The target is a cupin type-2 domain-containing protein from Bacteroidota. Its site consists of an exposed strand edge and the loops nearby, and the binder is an 84-residue minibinder. All structures and binding effects described here are computed, and none has been measured.

Target sequence: MRSLFFVCIFLIAGRSAAAQTIFHLQEVVVPEDAGNIYVQKLSEDTLTSSYFIQVRDTVRRHYHAHHTEQIFVLEGSGIMFIGTENHEIQAGDYFLIPVGTEHAVRSTGNVPLQVLSIQSPFFDGKDRIFTDE

Starting binder sequence: MIKKEDVEELILDFYLEEDIDGNKYIEVSLYIYFKNGNINEYITERISAFDIFDAIEEFIDKFEDILDDDSIEKFVEKFEKKLQ

Predicted structure:
Amino acid sequence: MRSLFFVCIFLIAGRSAAAQTIFHLQEVVVPEDAGNIYVQKLSEDTLTSSYFIQVRDTVRRHYHAHHTEQIFVLEGSGIMFIGTENHEIQAGDYFLIPVGTEHAVRSTGNVPLQVLSIQSPFFDGKDRIFTDE
Amino acid sequence: MIKKEDVEELILDFYLEEDIDGNKYIEVSLYIYFKNGNINEYITERISAFDIFDAIEEFIDKFEDILDDDSIEKFVEKFEKKLQ
Repeated sequence: MRSLFFVCIFLIAGRSAAAQTIFHLQEVVVPEDAGNIYVQKLSEDTLTSSYFIQVRDTVRRHYHAHHTEQIFVLEGSGIMFIGTENHEIQAGDYFLIPVGTEHAVRSTGNVPLQVLSIQSPFFDGKDRIFTDE
Repeated sequence: MIKKEDVEELILDFYLEEDIDGNKYIEVSLYIYFKNGNINEYITERISAFDIFDAIEEFIDKFEDILDDDSIEKFVEKFEKKLQ
């Protein structure tokens, strides 16, 4: 009787630190002392990685040498510079940034720009090559 | 509060820019790459020539608990070469 009771308790208690599976992106808490850019890793495997990104001002011109990036705008607005074009963007917009394509963004609204970023293949944070000088 | 033990890599750099009136200014950037995969970036406001060294020192001092001497030395060396 005692050993079976211990096994049940142990199984229940062993789950507390499991990785978060479902994110409510509208409820992500950005620290008050966060700077210009705040990036929170959401998920990853060998094929993809995904991030919540908040931008208060700008992301400087750069490209990814080995990754395609898909962006979904969650909140706010901005001007997205992609290659030689610029585009106004707002909540609900989706776009893809091809590998090797220079891009930048400026937040333009009264609230910070917030996006979901999905990068394929897996992005370790290192494949960002700044071209602004 | 950022703890140095949580930081994987730091990139401290600066950018020389020009406003619409042709005045040159500097922006300093600190990228903080955390071991958990998160990233923060902090920037200065625009730094004019009149307050350049004081403004840079103030920004670096704000992050003194996480910056190492090697990162600061590399930044200062690069900055001094650019001013020549």

In the starting model, the binder's third strand pairs with target residues N36 to V39. Its first two strands reach the target's R60 and the loop bearing G125, K126, R128 and F130. All mutations are in the binder, and each design is built on and compared with the template, the best design up to that point.

The first design combines Y15D, N40W, E41Y and K82T. Binder Y15 packs on target R60, and binder E41 hydrogen-bonds with target N36 and I37. Binder N40 only grazes the target's strand, and K82, in the second helix, grazes target E133. With these mutations present, the predicted hold on the target loosens greatly. No reliable bound arrangement emerges. Two bulky rings on the pairing strand may be hard to accommodate, but no single mutation can be blamed.

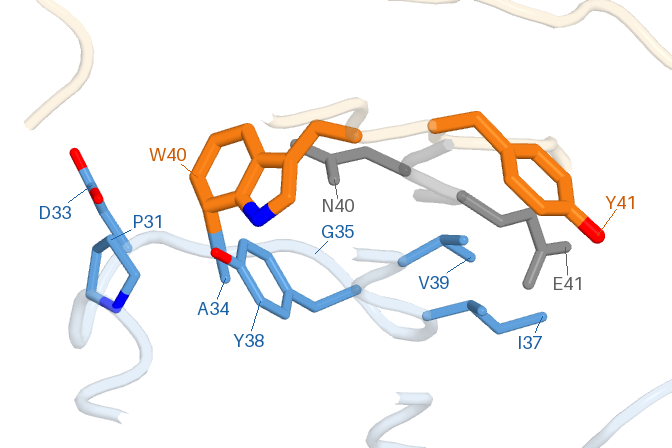
E41Y and N40W near target residues D33 to V39, with old side chains in gray, new ones in orange and the target in blue. Only one of the repeated predictions is pictured each time, with dashes for its possible hydrogen bonds; the text goes by what most predictions agree on, which may be fewer bonds.

E41D shortens a third-strand residue that pairs backbones with target N36 and I37, also hydrogen-bonding to the former and packing on the latter. Swapped into the template, it severely impairs predicted binding. The aspartate keeps these contacts, but binder E17 and E27 lose their salt bridges to target R60. Glutamate's extra reach may help seat the whole sheet, although the local contacts do not explain the loss.

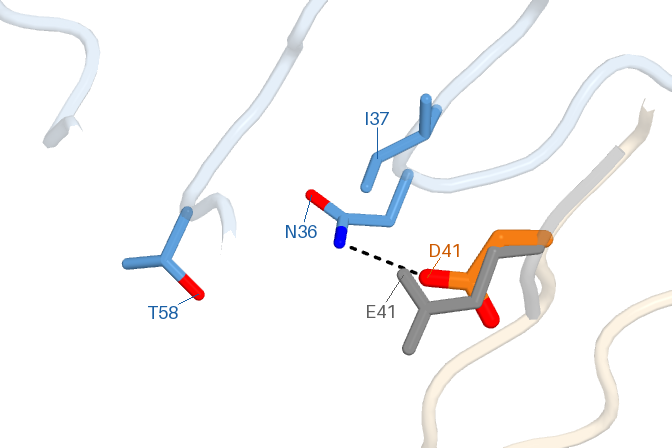
E41D beside target N36, I37 and T58.

The next design carries Y15A, Y31E, N36M and N40H. Binder Y15 and Y31 rest on target R60 and F130, respectively, while binder N36, in a loop, and N40 make only marginal contact. According to the prediction, this variant binds far worse than the template. The binder sits differently, with its H40 now pairing with target V39, its A15 and E31 scarcely reaching the target and its M36 making no lasting contact. Losing both aromatic surfaces is a plausible cause, though the mutations are not separated.

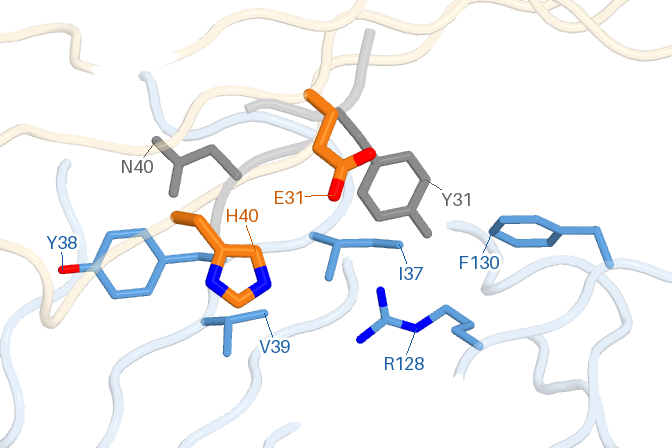
N40H and Y31E with target I37, Y38, V39, R128 and F130.

Y31F removes the hydroxyl from the second-strand ring that lies against target F130. With this mutation, the modelled hold on the target stays about the same. Phenylalanine packs on F130 as tyrosine does, suggesting that the ring supplies the useful contact. The template keeps Y31.

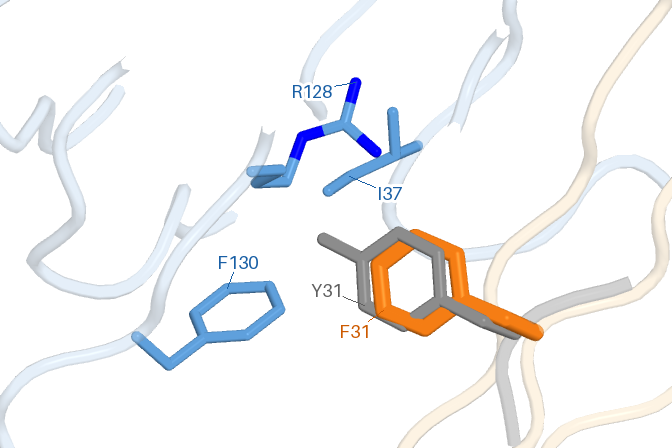
Y31F with target I37, R128 and F130.

N40Q lengthens a third-strand side chain that only brushes target I37 and Y38. Placed in the template, it boosts predicted binding. The glutamine packs on target Y38, probably because an additional methylene brings it within reach of the ring while retaining a polar tip. This design becomes the template.

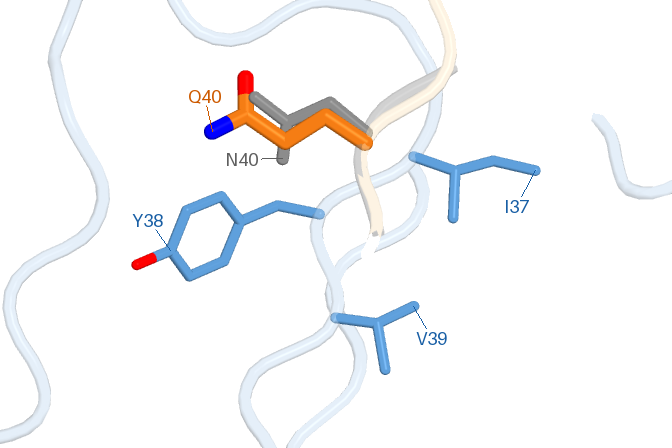
N40Q beside target I37, Y38 and V39.

Y33Q, E41N, Y42M and K82H are introduced together. Binder Y33 hydrogen-bonds to target R128, E41 pairs with target N36 and I37, and K82 lies at the fringe. Binder Y42 packs on target A34 and G35 and hydrogen-bonds to the backbone of target D33. The variant is predicted to bind far worse than the template, and the model finds no dependable placement for it. Shortening residue 41 may contribute, as with E41D, but two contacting rings are also removed.

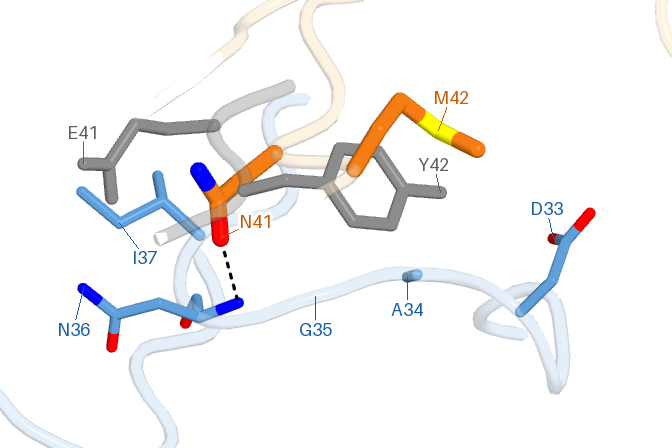
E41N and Y42M beside target residues D33 to I37.

Another design combines I39M, Y42F, K82R and L83M. On the third strand, binder I39 pairs with and packs on target V39, and Y42 lies against target D33 to G35. In the second helix, K82 grazes target E133 and L83 has no lasting contact. With all four present, the predicted hold on the target tightens. Binder M39 keeps the V39 contacts, F42 keeps the packing but gives up the hydrogen bond to D33, and R82 and M83 have no stable target contact. Binder Q40 now also packs on target A34 and hydrogen-bonds to the backbone of target G35, while binder Y33 loses its bond to target R128. A closer fit around Q40 may account for the gain, which cannot be assigned to one mutation. All four are carried forward in the new template.

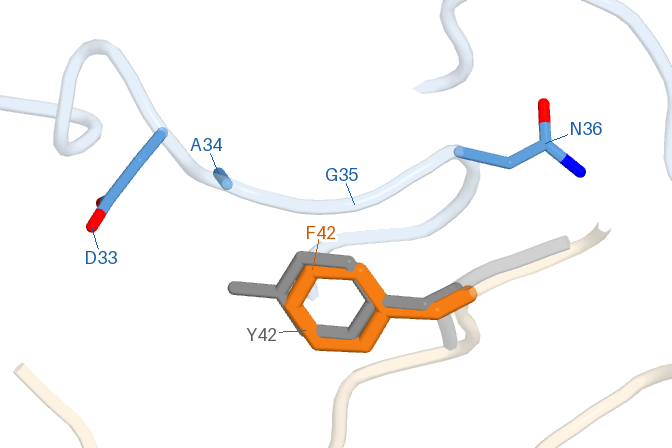
Y42F beside target D33, A34, G35 and N36.

Y15L replaces the first-strand ring that packs on target R60. Swapped into the template, it leaves computed binding essentially unaltered. The leucine packs on target D132 instead. Binder D13 takes over from E17 in a salt bridge to R60, though it also nears the like-charged target E133. The exchange may roughly balance, and the template keeps Y15.

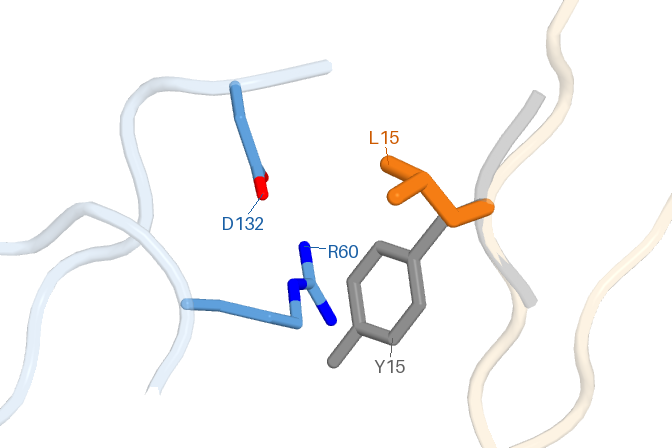
Y15L with target R60 and D132.

The next design contains E17D, E27Q, N36E and G37Y. Binder E17 and E27 form salt bridges with target R60, with E17 also close to the acidic target D132. Binder N36 and G37 lightly touch target K41. According to the prediction, the variant binds about as well as the template. Both original bridges to R60 disappear, as does that between binder E8 and target K126. However, binder D13 bridges to R60, binder E36 bridges to target K41 despite lying near target E44, and binder Y37 packs on target D124. Gains and losses appear to offset each other, and the mutations are not kept.

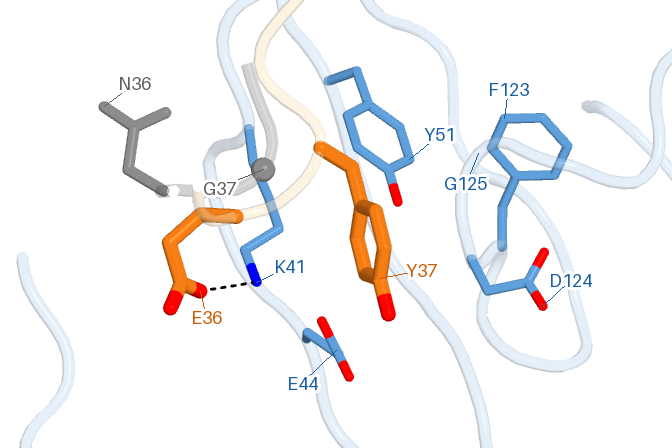
G37Y and N36E with target K41, E44, Y51, F123, D124 and G125.

R82K restores the original lysine at a helix position with no lasting target contact. With lysine back, the expected hold on the target is about the same. It makes no stable contact either, although binder Y33 stops packing on target K126. This suggests that K82R contributes little to the earlier gain. The template retains R82.

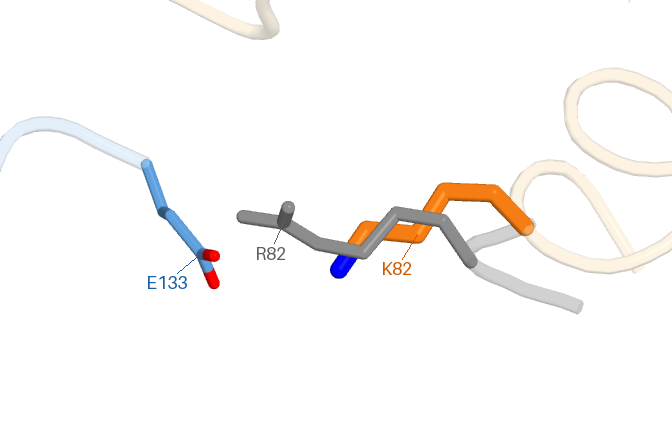
R82K with target E133.

E41T puts a short, branched side chain at the position that pairs with target N36 and I37. In the template, this mutation sharply impairs predicted binding. Threonine keeps the backbone pairing and the packing on I37, but its side-chain hydrogen bond goes to the I37 backbone in place of N36. Binder E17 loses target R60, and binder Q40 loses target A34. Since aspartate also fares poorly, the position seems to need glutamate's length, with neither negative charge nor backbone pairing being sufficient.

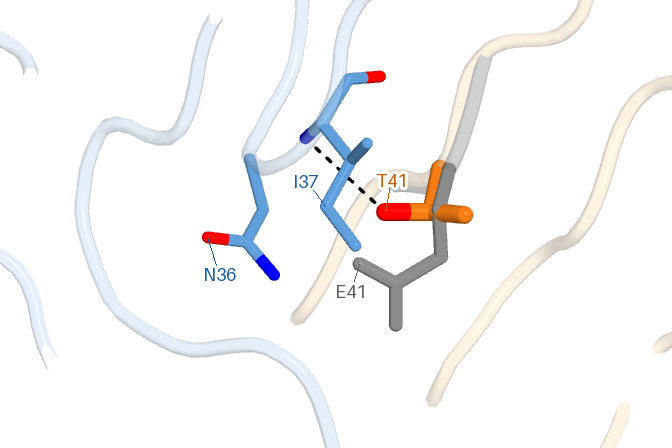
E41T beside target N36 and I37.

Q40I replaces the binder glutamine that packs on target A34 and Y38 and hydrogen-bonds to the backbone of target G35. The variant is predicted to bind worse than the template. Isoleucine preserves the packing, and binder F42 gains contact with target D33, but a hydrocarbon side chain cannot make the G35 hydrogen bond. That missing bond is the likely cost.

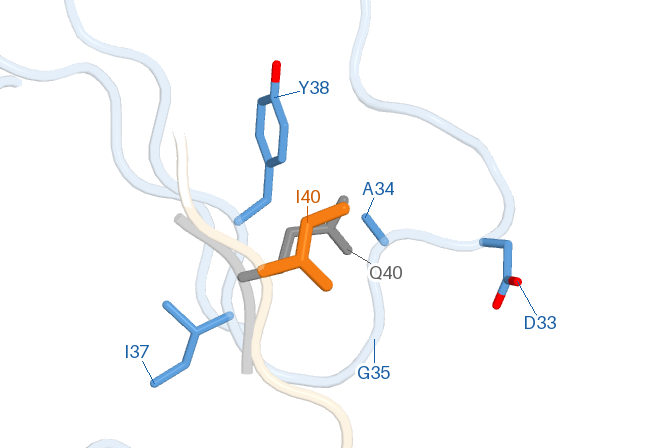
Q40I with target D33, A34, G35, I37 and Y38.

A49P alters a binder loop residue that has no persistent target contact. With proline present, the predicted hold on the target stays much as it is. Proline also stays clear of the target, and although binder Y33 loses its packing on target K126, the loop appears to tolerate the stiffer backbone. The template is unchanged.

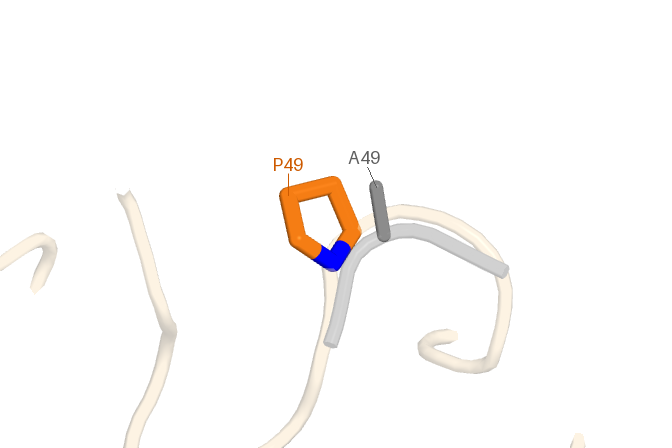
A49P, with no target residue close enough to be drawn.

E45D shortens an acidic loop residue just past the third strand, also without stable target contact. Swapped into the template, it has little effect on modelled binding and is not kept. Binder N38 gains packing on target V39, but the aspartate itself engages nothing on the target, which probably explains why length matters less here than at position 41.

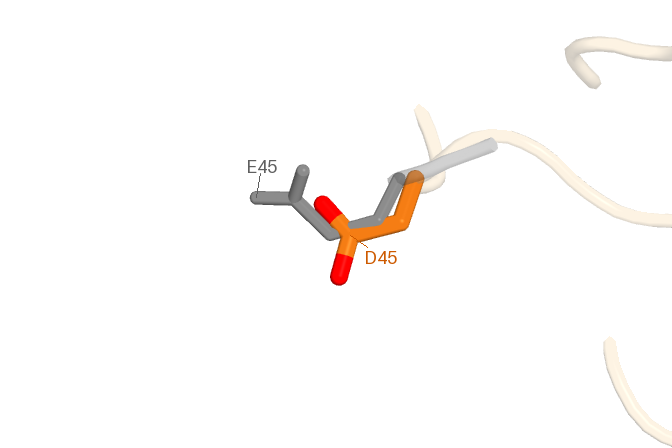
E45D, with no target residue in the view.

A55P changes a residue in the binder's first helix, away from the interface. According to the prediction, this variant binds much like the template, which keeps its alanine. The proline makes no target contact. Proline can disrupt helices, but any such effect apparently does not reach the binding surface.

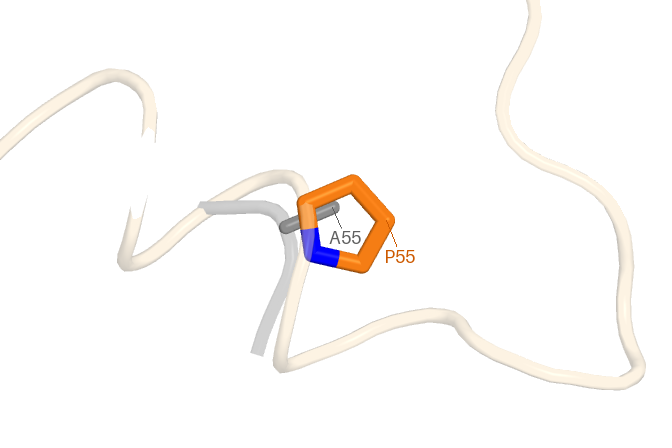
A55P, with no target residue nearby.

I20E introduces a charge at a binder loop position that makes no regular contact with the target. With glutamate present, the computed hold on the target is about unchanged, and the mutation is not kept. The new side chain finds no partner on the target. Elsewhere, binder Y15 and Y33 gain contacts with target F130 and R128, respectively, while binder E8 loses its bridge to target K126, shifts that may cancel.

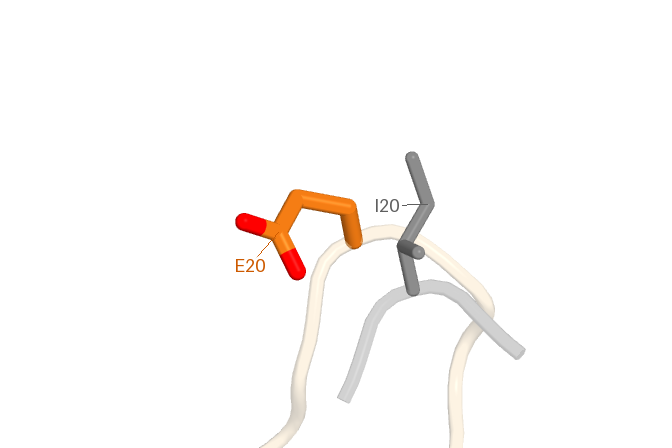
I20E, with no target residue within drawing range.

Y15A, Y31W, M39V and Q40M are applied together. Binder Y15, Y31 and M39 pack on target R60, F130 and V39, respectively, and binder Q40 contacts target A34, G35 and Y38. Swapped into the template, the set impairs predicted binding. Binder W31 spreads across target I37, R128 and F130, binder V39 keeps the strand pairing, and M40 packs on target P31, A34 and Y38. However, the G35 hydrogen bond is gone, binder A15 hardly reaches target R60, and binder E17 loses its bridge there. Added hydrophobic contact seems not to repay these losses, although the individual effects are unresolved.

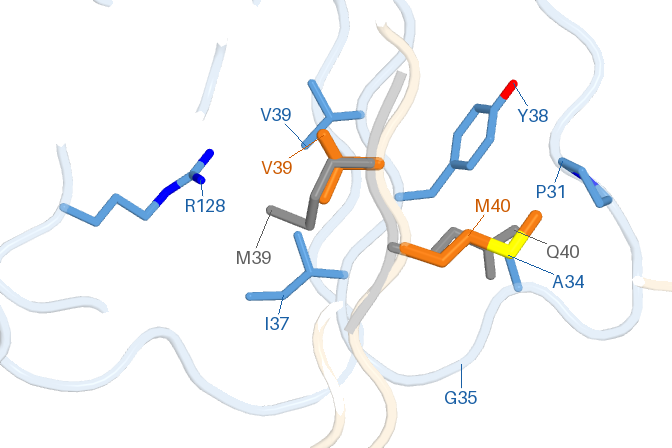
Q40M and M39V with target P31, A34, G35, I37, Y38, V39 and R128.

The best design overall carries I39M, N40Q, Y42F, K82R and L83M. It is predicted to bind better than the starting design, and its interface is modelled with confidence.

Final binder sequence: MIKKEDVEELILDFYLEEDIDGNKYIEVSLYIYFKNGNMQEFITERISAFDIFDAIEEFIDKFEDILDDDSIEKFVEKFEKRMQ

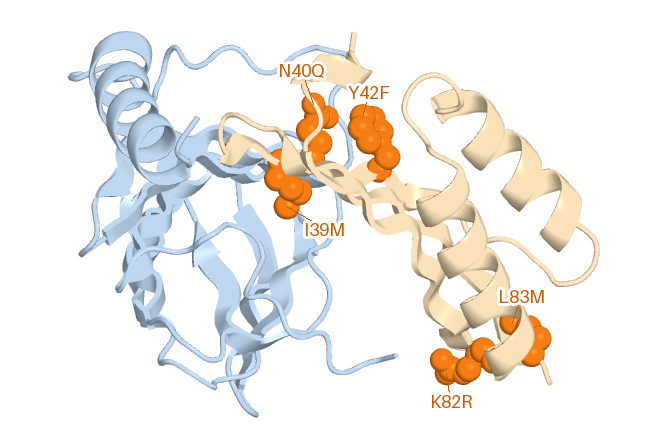
The final complex, with the target in pale blue, the binder in pale orange and side chains that differ from the start as orange spheres.

For this target, the predictions favor a binder strand, residues 38 to 43, that pairs with the target's exposed edge and carries side chains of the right reach. Binder position 41 favors glutamate against target N36 and I37. Position 40 favors glutamine, long enough to pack on target Y38 and polar enough to bond with the G35 backbone. Methionine at 39 and phenylalanine at 42 fit against target V39 and A34 to G35, respectively, though their benefit is seen only within a group of mutations.

Beside this strand, the models favor either tyrosine or phenylalanine at binder position 31 against target F130, and accept tyrosine or leucine at 15. Acidic binder residues meet target R60 and K126, and the partner for R60 can vary. The predictions argue against shortening residue 41, making residue 40 purely hydrophobic, or removing several contacting rings at once. The single mutations at binder positions 20, 45, 49, 55 and 82, which lack stable target contacts, offer no predicted gain.